Designing a nanobody against thioredoxin

The target is a thioredoxin, a small disulfide-reducing protein, from the Terrabacteria group. The site is made mostly of loops and offers a tryptophan, several acidic side chains and a stretch of accessible backbone.

Target sequence: MNKAVHVTTASFEEQVLLSDQTVIVDFYADWCGPCKMLAPVLEQIGNEHGDVKIAKVNVDEEPALAERYRVRGIPYLALFQGGKLSKQVVGYQPKAALERNLGLTAVSS

Starting nanobody: QVQLVESGGGLVQAEGSLRLSCLVSGDISGDYALGWYRQAPGKQREFVARITNDGTIKYADSVRGRFTISKDNSKKTLYLQMGSLQPEDTAVYYCRLSRYGLYWGQGTQVTVSS

A model of the two together, with the target as the first chain:
Amino acid sequence: MNKAVHVTTASFEEQVLLSDQTVIVDFYADWCGPCKMLAPVLEQIGNEHGDVKIAKVNVDEEPALAERYRVRGIPYLALFQGGKLSKQVVGYQPKAALERNLGLTAVSS
Amino acid sequence: QVQLVESGGGLVQAEGSLRLSCLVSGDISGDYALGWYRQAPGKQREFVARITNDGTIKYADSVRGRFTISKDNSKKTLYLQMGSLQPEDTAVYYCRLSRYGLYWGQGTQVTVSS
């Protein structure tokens, strides 16, 4: 199951920065409509791209992480590779646009 | 444009109480949350409490049972009633509005002496 992993300030280094996988971090809030629309899109991406891990950070509960990555609006997606932030997307986008903007290979077929 | 102005901070003795207020100016319709955060010297800013536009409330474990968040929609004011204060609660307290953007106030100092 490629369910998203909830990440806190305390677990961020282990779950995101030290991960062997490409990690998409979803900065979200429970009350955010566009964030809710994005969640199933990210689950689909995680299921289709076996090398991609989905992590979620609640911006209401983790202000230090949101500040560290200068998150000024939600949803905010940050792609980490080898412990480095390499790409970011702000706002809802449909799956194909999101895959393109995050540099993911579209699923063939 | 949204502005947030905190008030009510000050010096209080341990076990005392204090009520913080945050006046929200500007139009805040739709889905949003108002919250209180704090930053003690040498520490990262941390979550204290949050209330959504529909009244759903969440607290940090460290303040549950001692602090109460509330809002008055007619006055556009967010409140934090702080009870049983301890020196560890000493911090600058910030009001935050969360919508699609995140907006901070300038903060109000709370100092709890023993």
């Amino acid at each position: 199951m490629n369910k998203a992993v909830h990440v806190t300030t305390a677990s961020f280094e282990e779950q995101v920065l030290l991960s062997d996988q490409t990690v998409i971090v979803d900065f979200y809030a429970d009350w955010c409509g566009p964030c809710k629309m994005l969640a199933p899109v990210l689950e689909q991406i995680g299921n289709e791209h076996g090398d991609v891990k989905i992590a979620k950070v609640n911006v209401d509960e983790e202000p230090a992480l949101a500040e560290r990555y200068r998150v000024r609006g939600i949803p905010y997606l940050a792609l980490f590779q080898g412990g480095k932030l390499s790409k970011q997307v702000v706002g809802y986008q449909p799956k194909a646009a999101l895959e393109r903007n995050l540099g993911l290979t579209a699923v063939s077929s | 444009q949204v502005q947030l102005v905190e008030s009510g901070g000050g010096l209080v003795q341990a076990e005392g109480s204090l009520r913080l207020s945050c006046l929200v100016s500007g139009d805040i319709s739709g889905d949003y949350a108002l919250g209180w955060y704090r930053q003690a010297p040498g520490k990262q800013r941390e979550f204290v409490a949050r209330i959504t536009n529909d009244g759903t409330i969440k607290y940090a474990d460290s303040v549950r049972g001692r602090f109460t968040i509330s809002k008055d929609n007619s006055k556009k004011t967010l409140y934090l009633q702080m009870g049983s204060l301890q020196p560890e609660d000493t911090a600058v307290y910030y009001c935050r509005l969360s919508r699609y953007g995140l907006y901070w106030g300038q903060g109000t100092q709370v100092t709890v002496s023993s």

Numbering runs sequentially along each chain and follows no antibody scheme. Every structure here, and every gain, loss or tie, is computed rather than measured.

At the start, the binder's Ala33, Thr52 and Ser98 surround target Trp31. Binder Arg50 and Arg96 form salt bridges with target Asp60, Lys58 with Asp30 and Glu61, and Arg45 with Glu67. Each mutant is made from the incumbent, the best design so far, and compared with it.

Tyr100, in the binder's CDR3, only grazes target Arg72, Gly73 and Ile74. Is Y100L an upgrade? No, the prediction is more of a sidegrade, and the starting design stays. Leu100 rests against target Pro34 and makes a backbone hydrogen bond with Ile74, but these contacts bring no clear advantage.

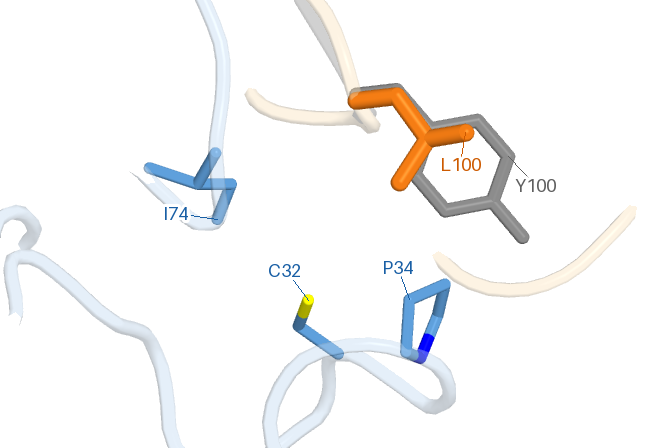
Y100L is shown with the old side chain in gray, the new in orange, and target Cys32, Pro34 and Ile74 in blue. Each close-up shows one of several predicted models, with close polar atoms joined by dashes; a bond that most other predictions lack is treated as absent in the text.

Binder Ser98, also in CDR3, lies against target Trp31. Does S98V compromise binding? Yes, predicted binding is severely compromised. The mutant has no reliable placement on the target, perhaps because branched valine needs more room than the tryptophan leaves.

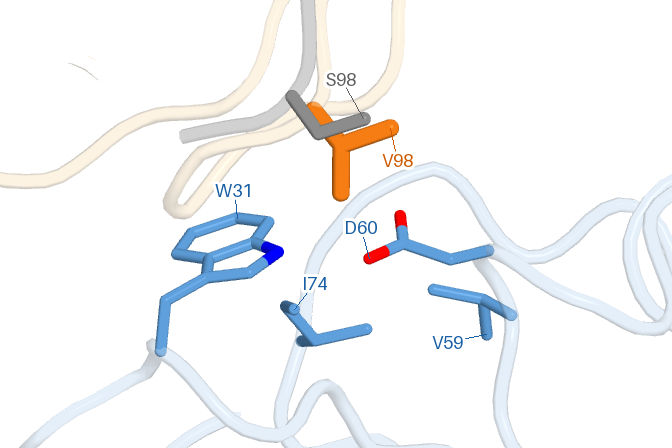
S98V is shown with target Trp31, Val59, Asp60 and Ile74.

Along the loop from that Ser98 contact with Trp31, binder Gly101 brushes target Arg72 and Gly73. With S98A and G101L, would the binder hold on more firmly? Yes, more firmly in the model, and this mutant becomes the incumbent. Ala98 still meets Trp31, Leu101 remains peripheral, and binder Tyr100 now makes a backbone hydrogen bond with target Ile74. A small nonpolar side chain may suit the tryptophan ring, though neither mutation can be credited alone.

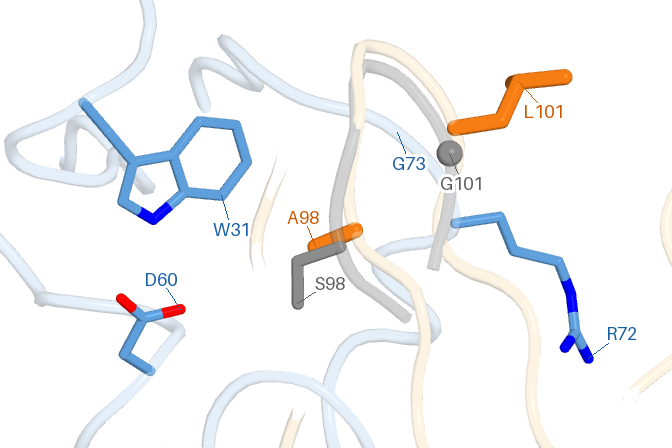
S98A and G101L are shown with target Trp31, Asp60, Arg72 and Gly73.

Binder Ala33, in CDR1, sits against target Trp31, while Tyr100 bonds to the backbone of target Ile74. Are A33E and Y100F together expected to increase affinity? No, a large decrease is expected, and no convincing complex emerges. A longer, charged side chain beside the tryptophan seems a likelier cause than the loss of tyrosine's hydroxyl, but this mutant cannot separate them.

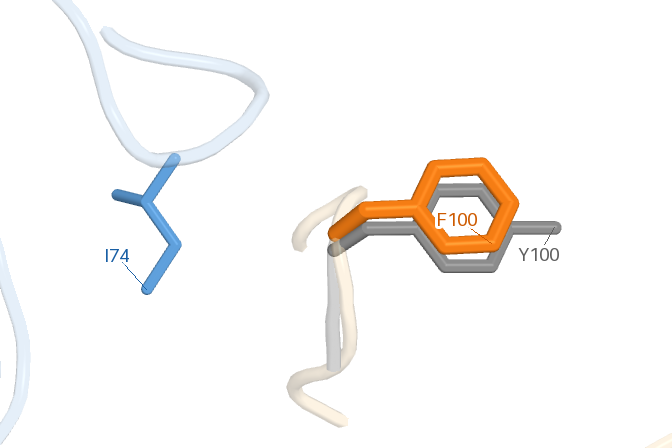
Y100F is shown with target Ile74.

In the binder's CDR1, Asp31 skims target Trp31, and Ala33 presses against it. Is the mutant with D31N and A33V an improvement on the incumbent? No, it is predicted to be a long step backward. There is no dependable structure to inspect. Valine may crowd the tryptophan, although removing the aspartate's charge could also matter.

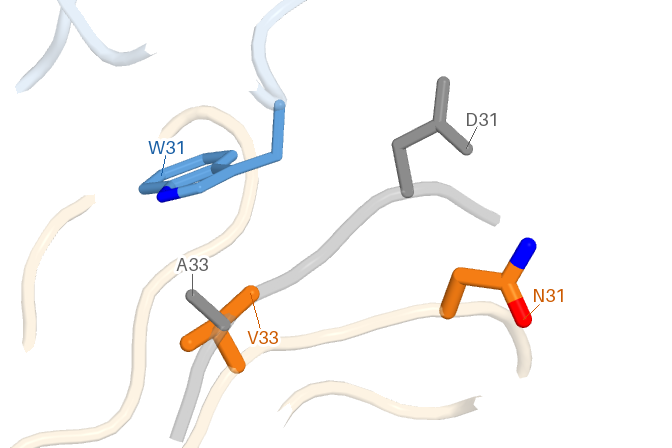
A33V and D31N are shown with target Trp31.

In CDR3, binder Arg96 pairs with target Asp60 and hydrogen-bonds to the backbone of Val59, while Leu101 lightly touches target Arg72 and Gly73. Is R96I with L101K an upgrade? No, it is a steep predicted downgrade, with no trustworthy binding arrangement. Isoleucine can make neither of arginine's polar interactions, a plausible cause, though the lysine's share is unknown.

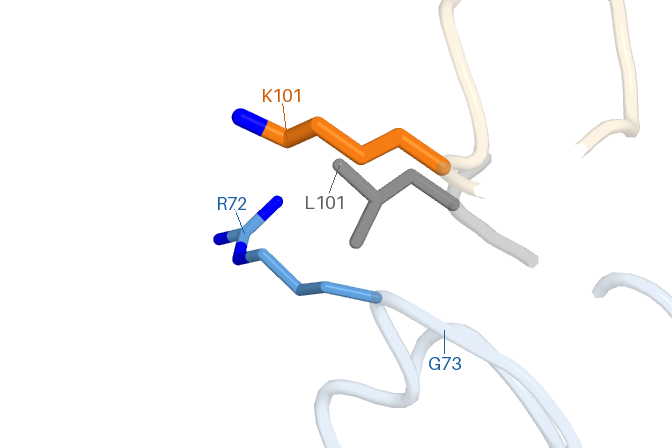
L101K is overlaid on the earlier design's pose, with target Arg72 and Gly73.

Binder Asp54, in CDR2, has no lasting contact with the target, and Tyr100 holds target Ile74 backbone to backbone. Do D54T and Y100R compromise binding? They don't; they are predicted to strengthen it, and both carry forward. Thr54 likewise finds no steady partner, and Arg100 keeps the same bond, so the contacts do not explain the gain. Both mutations make the binder more positive, which might suit this acidic site.

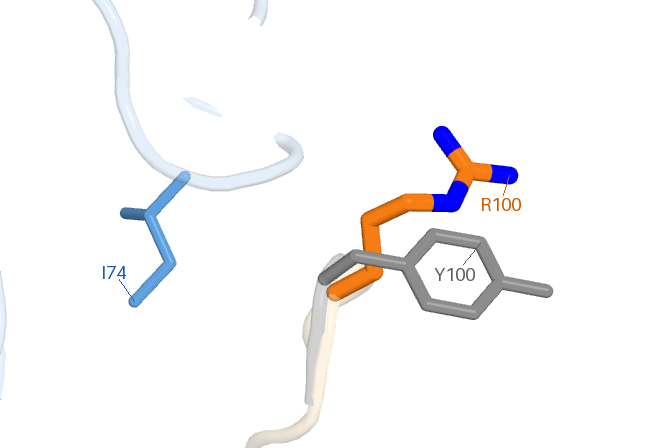
Y100R is shown with target Ile74.

Leu102, in the binder's CDR3, leans on target Arg72 and shares a backbone hydrogen bond with it. Would L102F give a firmer grip? Yes, the modelled grip is firmer, making this the new incumbent. Phe102 keeps the bond and contacts target Val59, Val71, Arg72, Gly73 and Ile74. Its broad ring probably covers this largely nonpolar patch more fully than leucine can.

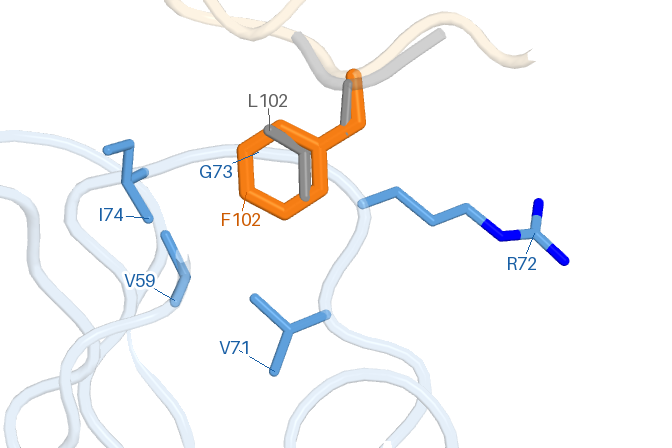
L102F is shown with target Val59, Val71, Arg72, Gly73 and Ile74.

Binder Arg100 bonds to target Ile74, and Phe102 spans the patch beside it. Are R100Y and F102L expected to increase affinity? No, a decrease is expected. Both backbone bonds survive, but Leu102 nestles against only target Val71 and Arg72. The reduced coverage fits the earlier comparison of leucine and phenylalanine, and losing the positive charge may add to the cost.

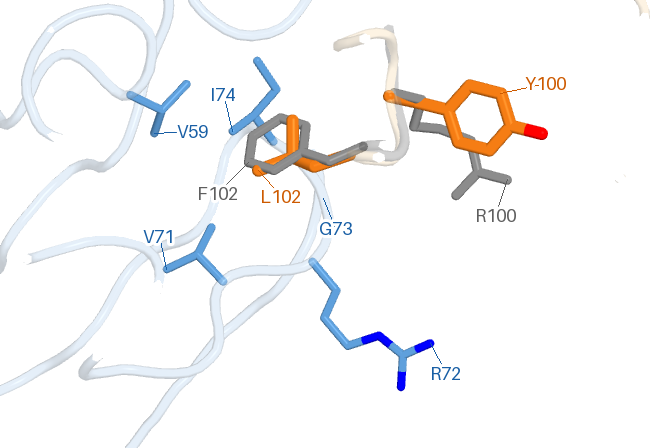
F102L and R100Y are shown with target Val59 and Val71 through Ile74.

The ring of binder Phe102 reaches target Val59 and Val71 through Ile74. Is the F102M mutant an improvement? No, it is a computed step backward. Met102 retains the backbone bond but lies against just target Val59 and Arg72. Being hydrophobic is apparently not enough, since a flexible chain covers less of this surface than a flat ring.

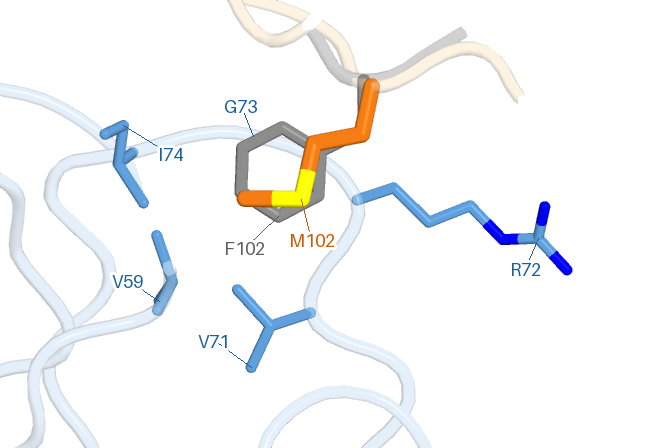
F102M is shown with target Val59, Val71, Arg72, Gly73 and Ile74.

Binder Ala33 still rests on target Trp31. Is A33E alone an upgrade? No, the model makes it a major downgrade and cannot settle on a complex. This time the glutamate is solely responsible. Its charge may be unwelcome, but size would also account for the earlier mutant carrying valine here.

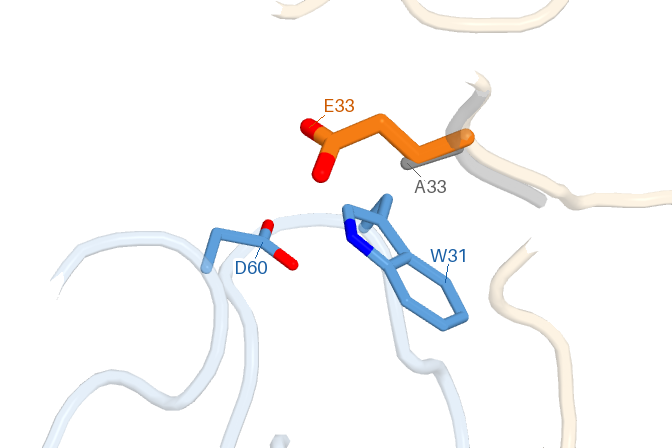
A33E is shown with target Trp31 and Asp60.

Binder Tyr32 in CDR1 makes glancing contact with target Trp31, and Thr52 in CDR2 sits snugly against it. Do Y32I and T52N compromise binding? Yes, computed binding weakens. Both new residues touch Trp31 much as before, and binder Arg50 even gains a salt bridge with target Asp30, so the contacts leave the loss unexplained.

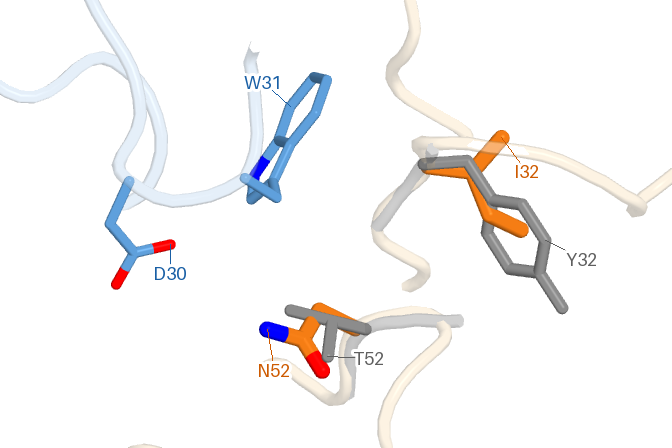
T52N and Y32I are shown with target Asp30 and Trp31.

Binder Asp31 grazes target Trp31 and Gly33, while Phe102 covers the patch around target Val59 and Ile74. With D31L and F102D, would the binder hold on more firmly? No, far less firmly by prediction, and no credible bound structure appears. A short, charged aspartate probably suits that nonpolar patch poorly, though D31L may contribute.

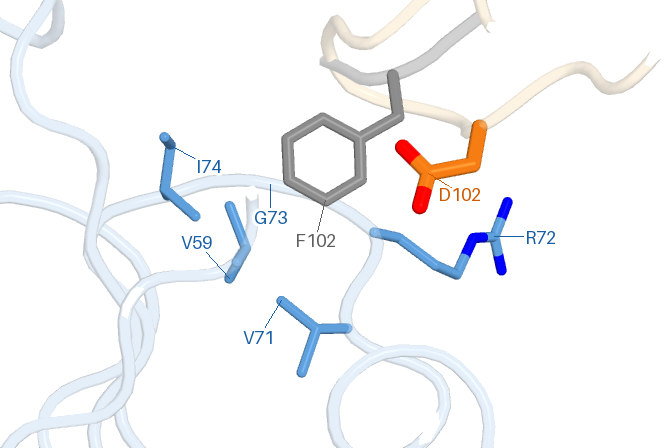
F102D is shown with target Val59, Val71, Arg72, Gly73 and Ile74.

In CDR3, binder Arg99 just reaches target Trp31 and Ile74, and Phe102 lies across target Val59 and Val71 through Ile74. Are R99A and F102L expected to raise affinity? No, it is expected to fall. Ala99 keeps the same faint contacts, while Leu102 keeps the backbone bond but covers only target Val71 and Arg72. Losing the ring could be explanation enough, leaving the effect of R99A uncertain.

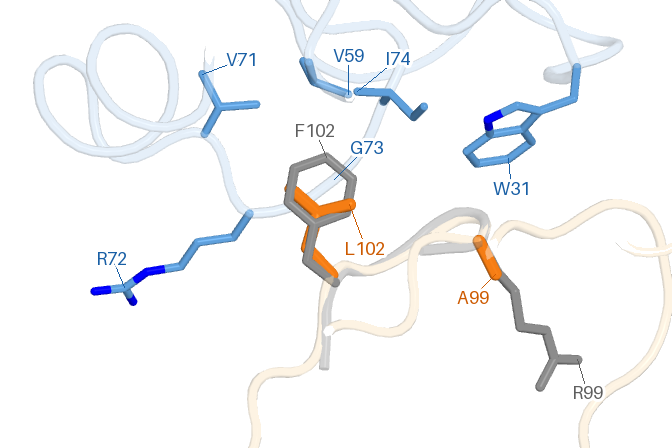
F102L and R99A are shown with target Trp31, Val59 and Val71 through Ile74.

Binder Ala33 meets target Trp31, and Phe102 occupies the patch beside target Arg72. Is the mutant with A33G and F102E an improvement? No, it is a large predicted setback. Gly33 hardly reaches the tryptophan, and Glu102 has no stable contact. Binder Arg96 and Arg100 lose their bonds to the target backbone, and Gln44 leaves target Ala64. New contacts, from binder Asp31 to target Trp31 and binder Arg50 to target Asp30, do not compensate. Weakening two nonpolar contacts at once seems to shift the wider interface.

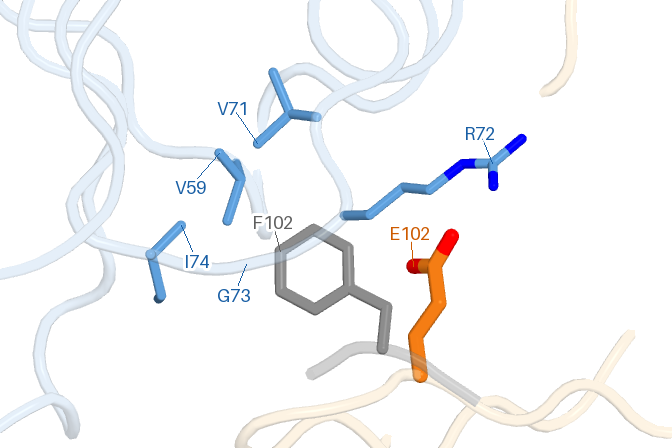
F102E is shown with target Val59, Val71, Arg72, Gly73 and Ile74.

In the incumbent, Ala33 abuts target Trp31 and Arg100 bonds to the backbone of target Ile74. Is A33Y with R100I an upgrade? No, it is a sharp downgrade in the model, with no well-defined complex. Bulky tyrosine probably crowds the tryptophan, in line with the other enlargements of Ala33, although R100I may also cost something.

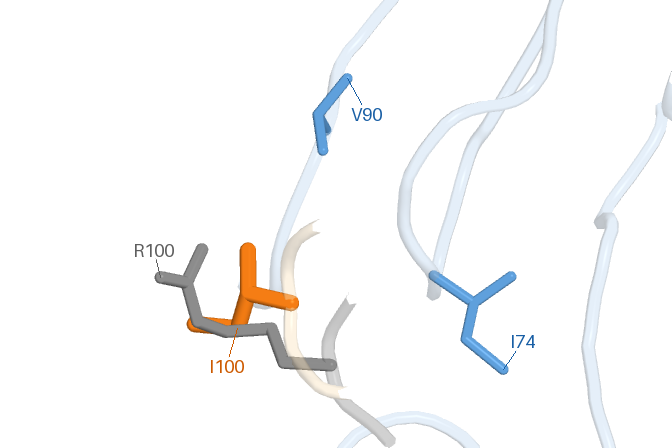
R100I is shown with target Ile74 and Val90.

The best design overall carries D54T, S98A, Y100R, G101L and L102F. It is predicted to bind far better than the starting nanobody, and its interface is modelled with confidence.

Final sequence: QVQLVESGGGLVQAEGSLRLSCLVSGDISGDYALGWYRQAPGKQREFVARITNTGTIKYADSVRGRFTISKDNSKKTLYLQMGSLQPEDTAVYYCRLARRLFYWGQGTQVTVSS

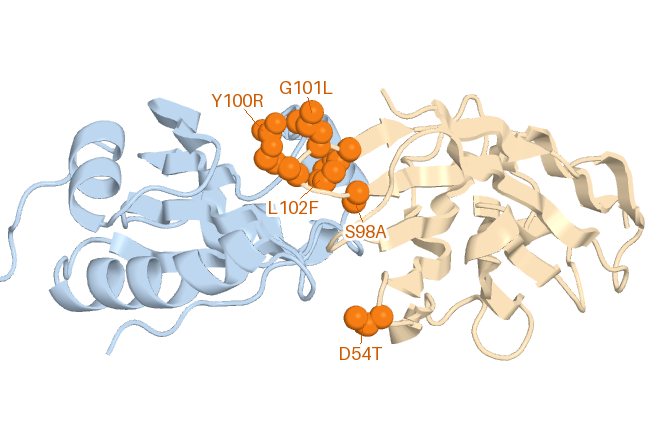
The whole final complex is shown with the target in pale blue, the binder in pale orange, and side chains that differ from the start as orange spheres.

The predictions favor a binder that serves three parts of this target. Beside target Trp31, they favor small side chains, with alanine at binder positions 33 and 98 and Thr52 alongside. Across the acidic surface, they favor keeping binder Arg45, Arg50, Lys58 and Arg96 as salt-bridge partners, with framework Tyr37 and Phe47 against target Asp60. Along target Val71 to Ile74, they favor backbone hydrogen bonds from binder positions 100 and 102. Position 100 makes its bond with several different side chains, whereas 102 does best with phenylalanine among those tried.

The predictions argue against larger side chains at binder positions 33 and 98, and against trading the ring at 102 for leucine or methionine. Acids at 102 and the loss of Arg96 also look worth avoiding, although that evidence comes only from paired mutations.